Variants of a minibinder against a glutaredoxin family protein

The target was a glutaredoxin family protein from Actinomycetes.

Target sequence: METERNMTGTSVWTERARVVMLGKPGCHLCEEAWSVITRVTDELGVDRAERSLDEVSEAEREEYWDKIPVTFVDGRRHDFWRVSEERLRSALSS

Starting binder sequence: PRMYRAIANGYIDLIKRLLEEGDRKGARKALRGLQSFLEEILERGFNDEELFDKAKAQAEKVFQ

In silico complex, binder last:
């Protein structure tokens, strides 16, 4: 699968929802980050989506394999490994 | 918990030395080990914010 880039210079799948998390199955850091993302997006009434390293191109796997989970907000890389509730809420409110 | 901090700091120190030596491939490999260890201790309920912040700050230097 080719890497397609959006207007912000990141991959197109980063715009599937307001908040997108790139992770993998069985990842505890991913579970923690997803819990924070879920709580904040439910609070603010915005959508969220999850993407797996198994679903991205080889180039994307090479870029992100040691940064997962990676959180994107509005198609831009927001954070990696963990996510702050306060920082995420702020990013979504601007 | 004291052992968890010691092991995590051991990884951080190793990564610092590898970066000082210019061995970015080695540093990235060691960073994967740190990430895996943090995964393991988080699963066991250890969630020391200062330690995780320190580890993340070190990871940011590897990624720059």

All structures and binding effects described here came from computational prediction, and none was measured.

1. The first variant combined three changes in the binder's second helix, R28→K, L31→A and E39→F, and its predicted effect on binding was strongly unfavorable. In the starting design, R28 formed a salt bridge with target D66, L31 rested on target W81, and E39 hydrogen-bonded to the backbone of target H28 and L29. The variant could not be placed reliably on the target, and this result alone could not apportion the blame.

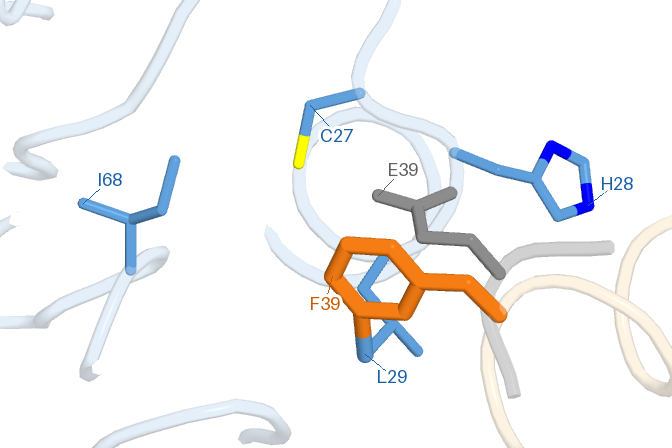
The E39→F change near target C27, H28, L29 and I68, with the old side chain in gray, the new one in orange and target residues in blue. Only one of the repeated predictions is pictured each time, with dashes for its possible hydrogen bonds; some don't hold up in repeat predictions, and the text doesn't count them.

2. With F52→S, A59→L and F63→Y in its third helix, the binder was expected to bind much worse than the running best, still the starting design. F52 had lain against target R82, A59 against target F80 and W81, and F63 against target D66, K67 and F80. No dependable binding geometry emerged. Lost packing at 52, crowding at 59 and the added hydroxyl at 63 were all possible causes.

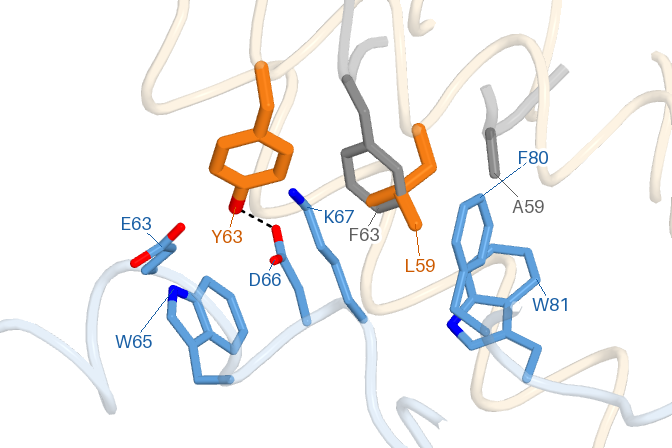
F63→Y and A59→L, shown with target E63, W65, D66, K67, F80 and W81.

3. The variant carrying L31→F, N47→Y and K56→M was predicted to lower affinity sharply. Besides enlarging a residue next to target W81, it replaced a loop asparagine that hydrogen-bonded to target E32 and R82, and a lysine that paired with target D79 and lay along target F80. Methionine could not supply that salt bridge, but the modelled complex was too uncertain to show which change mattered.

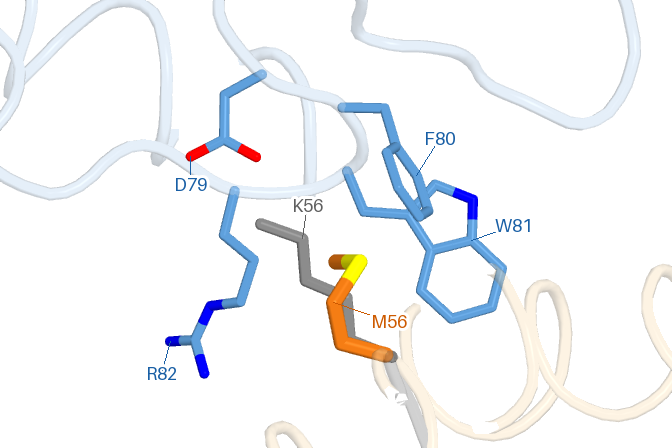
K56→M near target D79, F80, W81 and R82, with the variant superimposed on the earlier design's pose.

4. Once L38→K, E39→M and E43→K were introduced, the modelled interaction weakened greatly, leaving no trustworthy arrangement of the two chains. Binder L38 had touched target W81, while both glutamates had touched target H28. The changes put a charge at a hydrophobic contact, removed the carboxylate that bonded to the target backbone and made the helix much more positive, any of which could have hurt.

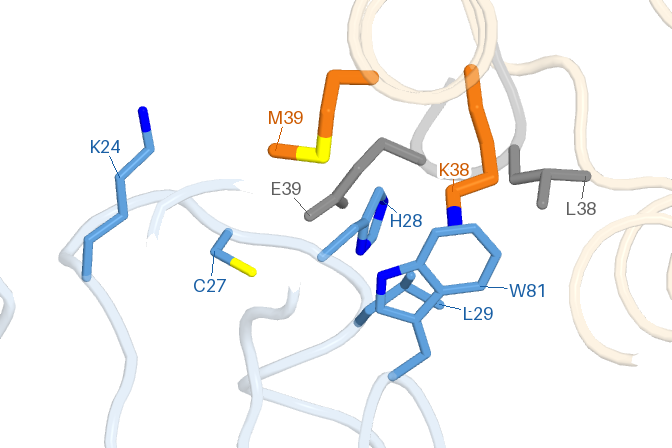
E39→M and L38→K, shown with target K24, C27, H28, L29 and W81.

5. For E39→W alone, the computed effect on binding was unfavorable. The glutamate had fitted against target C27 and H28 and bonded to the backbone of H28 and L29, where a target loop ran into a helix. Exposed backbone NH groups at such a site generally welcome a carboxylate, and an indole cannot accept their hydrogen bonds. That was the likely problem, although the tryptophan's own position remained uncertain.

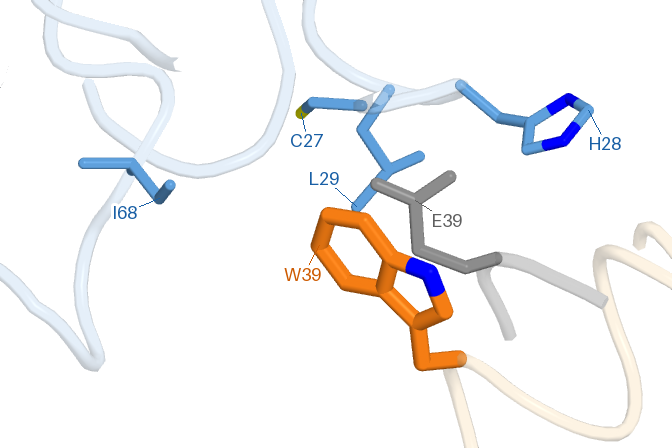
E39→W beside target C27, H28, L29 and I68.

6. With only E39→F in place, the binder was predicted to bind worse, again without a reliable placement. Like tryptophan, phenylalanine offered bulk and no acceptor for the backbone of target H28 and L29. The loss was smaller than in variant 1, which included this change, suggesting that R28→K, L31→A or their combination had added to the damage there.

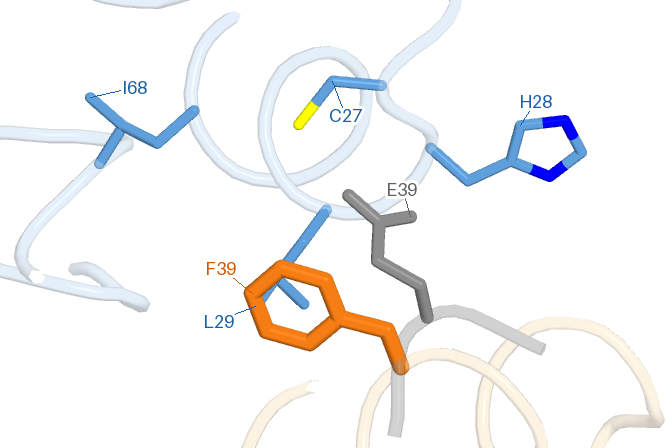
E39→F beside target C27, H28, L29 and I68.

7. Variant R2→E was predicted to leave affinity about the same. Position 2, in the binder's first helix, made no lasting contact with the target as either arginine or glutamate, which probably explained why a charge reversal was tolerated. Binder Q35 picked up a contact with target D66, to no evident benefit. The starting design remained the running best.

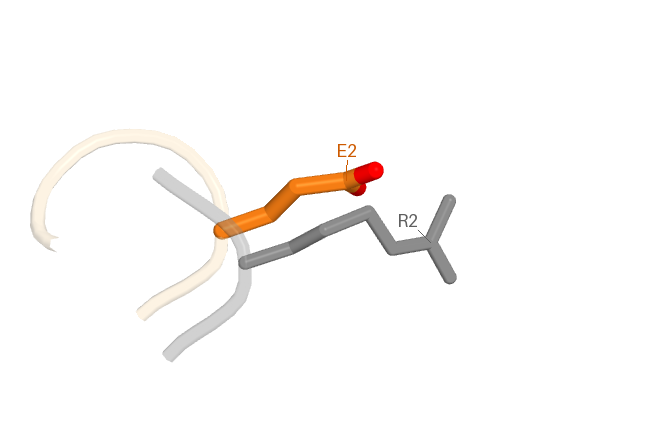
R2→E, with no target residue near enough to be drawn.

8. Once L38→F was introduced, the predicted interaction weakened. The leucine had nestled against target W81, whereas the phenylalanine found no consistent partner on the target. Binder E39 also lost its packing against target H28, though binder Q35 gained a contact with target D66. The larger, stiffer ring apparently could not use the space that suited leucine, and may have disturbed the seating of the helix.

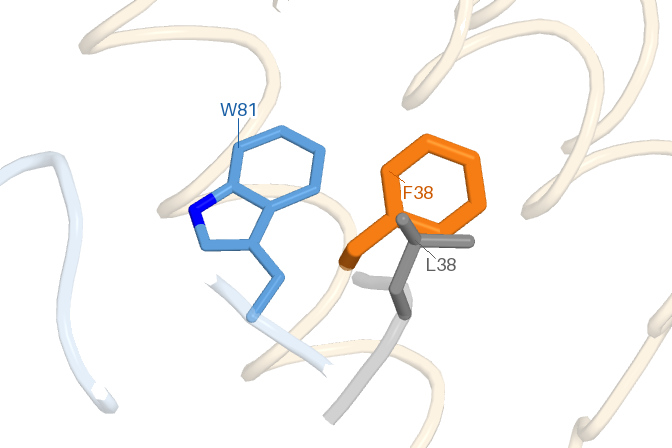
L38→F beside target W81.

9. The predicted effect of R28→K on binding was essentially nil. Arginine had hydrogen-bonded to the backbone of target E62 and formed a salt bridge with target D66, while lysine kept no persistent contact at all. Those interactions may have been worth little on balance, perhaps because they also held the arginine near the positive charge of target K67. The change was not kept.

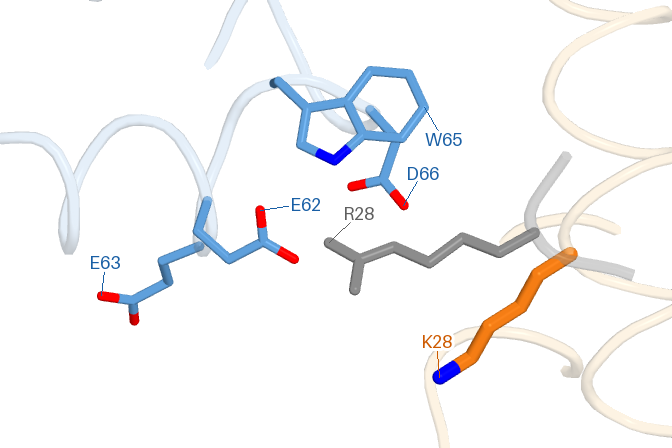
R28→K, shown with target E62, E63, W65 and D66.

10. With F46→Y in place, the binder was expected to bind about as well as before. This residue sat in the loop between the binder's second and third helices, and neither ring engaged the target steadily. The added hydroxyl presumably had no partner to reach, and the running best was unchanged.

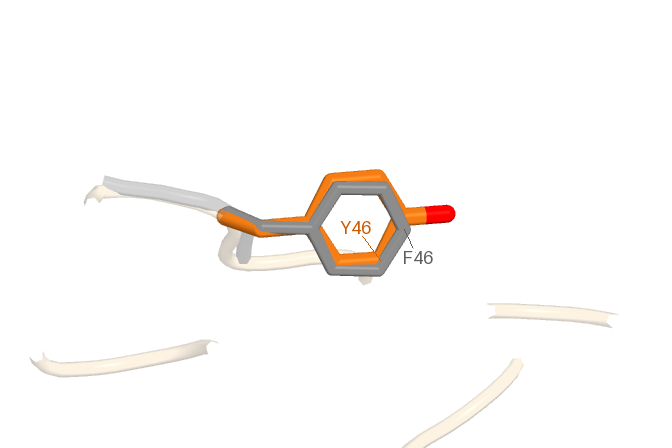
F46→Y, with no target residue within drawing range.

11. Variant E39→D was predicted to enhance affinity greatly and became the running best. Aspartate kept the hydrogen bonds to the backbone of target H28 and L29 and the packing against C27 and H28, and it now lay against L29 too. Binder Q35 also met target D66, but it had done so in variants 7 and 8 without an improvement. More likely, a side chain shorter by one methylene presented the same carboxylate with less flexibility and a snugger fit to the start of the target helix.

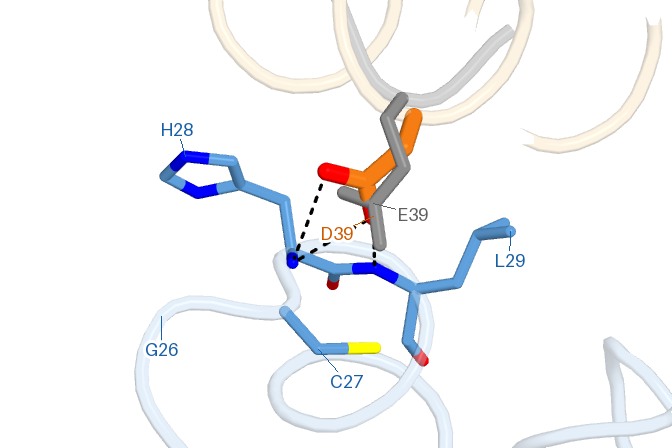
E39→D beside target G26, C27, H28 and L29.

12. Once L31→V was introduced alongside D39, the modelled interaction strengthened, and this variant became the running best. Both leucine and valine rested on target W81, so the contacts did not explain the gain. One possibility was that the more compact valine preserved the hydrophobic contact while leaving the indole more room.

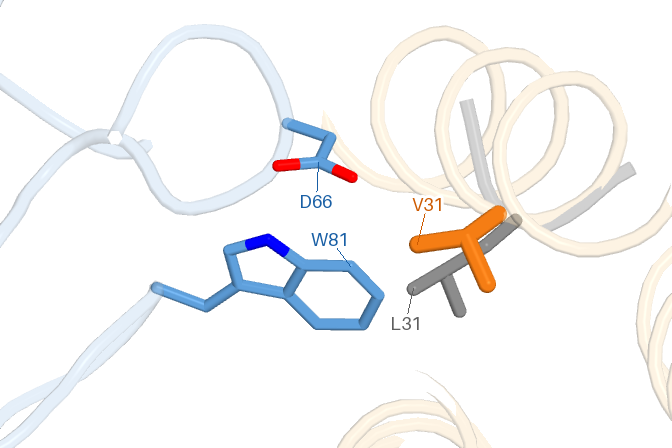
L31→V, shown with target D66 and W81.

13. For N47→L, the computed effect on binding was roughly neutral. In the running best, the asparagine hydrogen-bonded to target R82, which leucine only grazed. Binder E49 formed a new salt bridge with that arginine, while binder L42 lost its contact with target E32. One polar partner for target R82 may simply have stood in for another. The change was not carried forward.

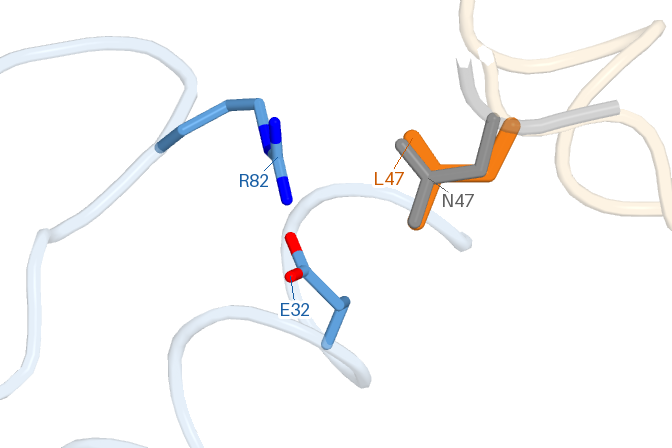
N47→L near target E32 and R82.

14. With R32→N, F52→S and E60→H in place, the binder was predicted to bind far worse, and its position on the target became uncertain. The original side chains had lain against target W65, R82 and F80, respectively, with R32 also near the like charge of target K24. F52→S had now appeared in two heavily penalized variants, which cast suspicion on it, but neither separated it from its companions.

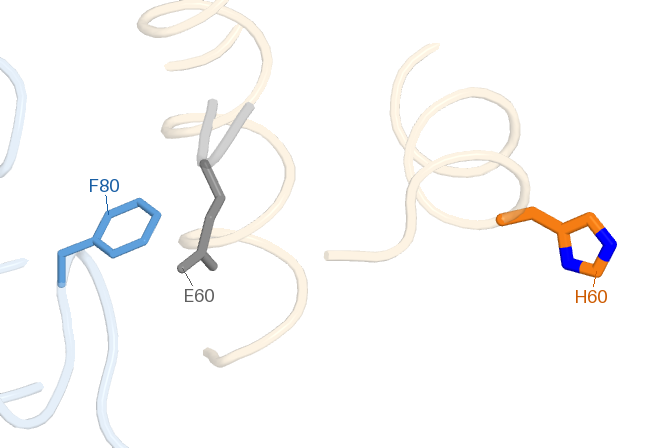
E60→H beside target F80, with the variant superimposed on the earlier design's pose.

15. Variant D39→W was predicted to reduce affinity severely and gave no credible complex. The aspartate had been tucked against target C27, H28 and L29, bonding to the backbone of the last two and making a further hydrogen bond to H28. Tryptophan could hardly reproduce that network. The fall was steeper than in variant 5, plausibly because a better-fitting residue was being given up.

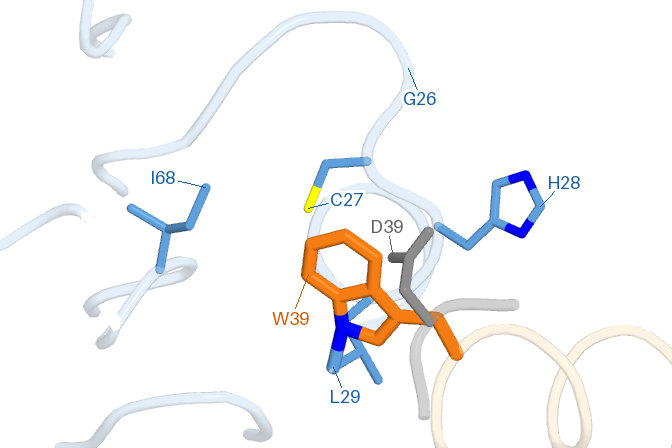
D39→W, shown with target G26, C27, H28, L29 and I68.

16. Once R28→W was introduced, the computed interaction weakened drastically. In the running best, the arginine formed salt bridges with target E62 and D66, bonded to the E62 backbone and lay against target W65 and D66. Tryptophan retained only the packing against D66, and binder D39 lost a hydrogen bond to target H28. Since lysine had shed the arginine's contacts harmlessly in the starting design, lost salt bridges seemed an incomplete explanation. The bulky, uncharged ring may have suited this acidic patch poorly and shifted the helix.

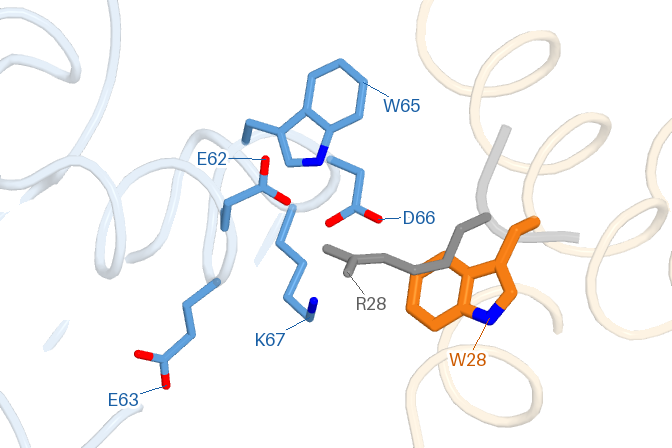
R28→W, shown with target E62, E63, W65, D66 and K67.

17. Together, P1→S, E40→F and E43→S had a favorable predicted effect on binding, and all three passed into the running best. Binder positions 1 and 40 had no sustained contact with the target before or after, and serine at 43 touched target H28 as glutamate had. A smaller neighbor for that histidine or the removal of two negative charges might have helped, but the contacts gave no clear reason, and no single change could take the credit.

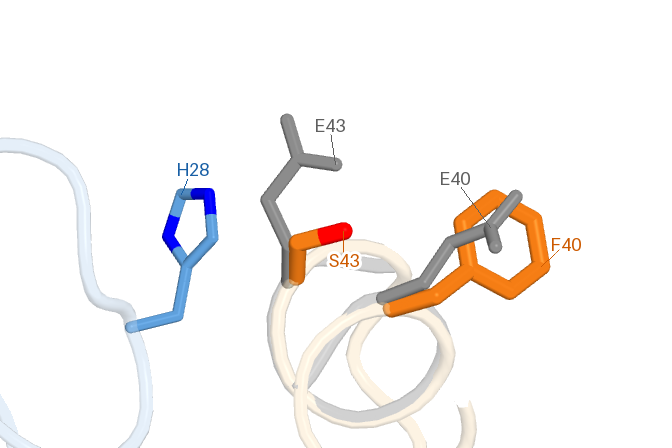
E43→S and E40→F, shown with target H28.

18. With Q35→R in place, the binder was expected to bind much as the running best did. Arginine preserved the glutamine's hydrogen bond to the backbone of target I68 and its packing against target D66 and W81, and added packing against target L29 and I68. Binder R32 also came against target D66 and formed a salt bridge. The extra contacts brought no clear gain, perhaps because ordering and partly burying a long charged side chain offset them, and glutamine was retained.

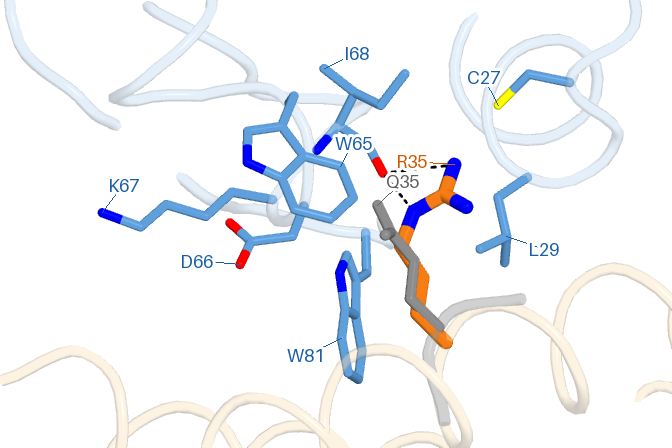
Q35→R among target C27, L29, W65, D66, K67, I68 and W81.

The best design overall was variant 17, which carried P1→S, L31→V, E39→D, E40→F and E43→S. It was predicted to bind far better than the starting design, and its interface was modelled with confidence.

Final binder sequence: SRMYRAIANGYIDLIKRLLEEGDRKGARKAVRGLQSFLDFILSRGFNDEELFDKAKAQAEKVFQ

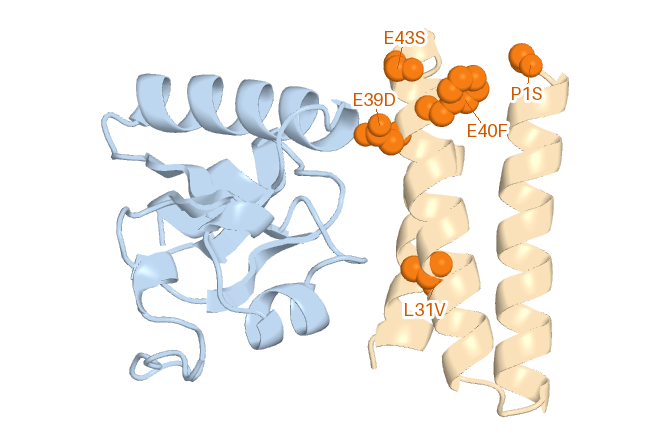
The whole final complex, with the target in pale blue, the binder in pale orange and the side chains that differ from the start as orange spheres.

Above all, the predictions favored a short carboxylate at binder position 39, facing the backbone of target H28 and L29. Aspartate did much better than glutamate, and aromatic residues did worse. Next to it, binder L42 and S43 covered target H28, although the serine's own contribution was never isolated.

Around target W81, the predictions favored aliphatic side chains of modest size, with valine over leucine at binder position 31 and leucine over phenylalanine at 38. Binder L34 and A59 added to that packing, as did position 35, where either glutamine or arginine could also bond to the backbone of target I68. At binder position 28, near target E62 and D66, the flexible, positively charged arginine and lysine fared alike.

The best design also kept binder R32 against target W65, F52 against target R82, K56 paired with target D79, and E60 and F63 against target F80. These were altered only in groups, all predicted to bind far worse, so their individual requirements stayed unresolved. Binder positions 2, 46 and 47 tolerated the single changes tried. What the predictions most clearly disfavored was a large aromatic side chain at binder position 28, 38 or 39.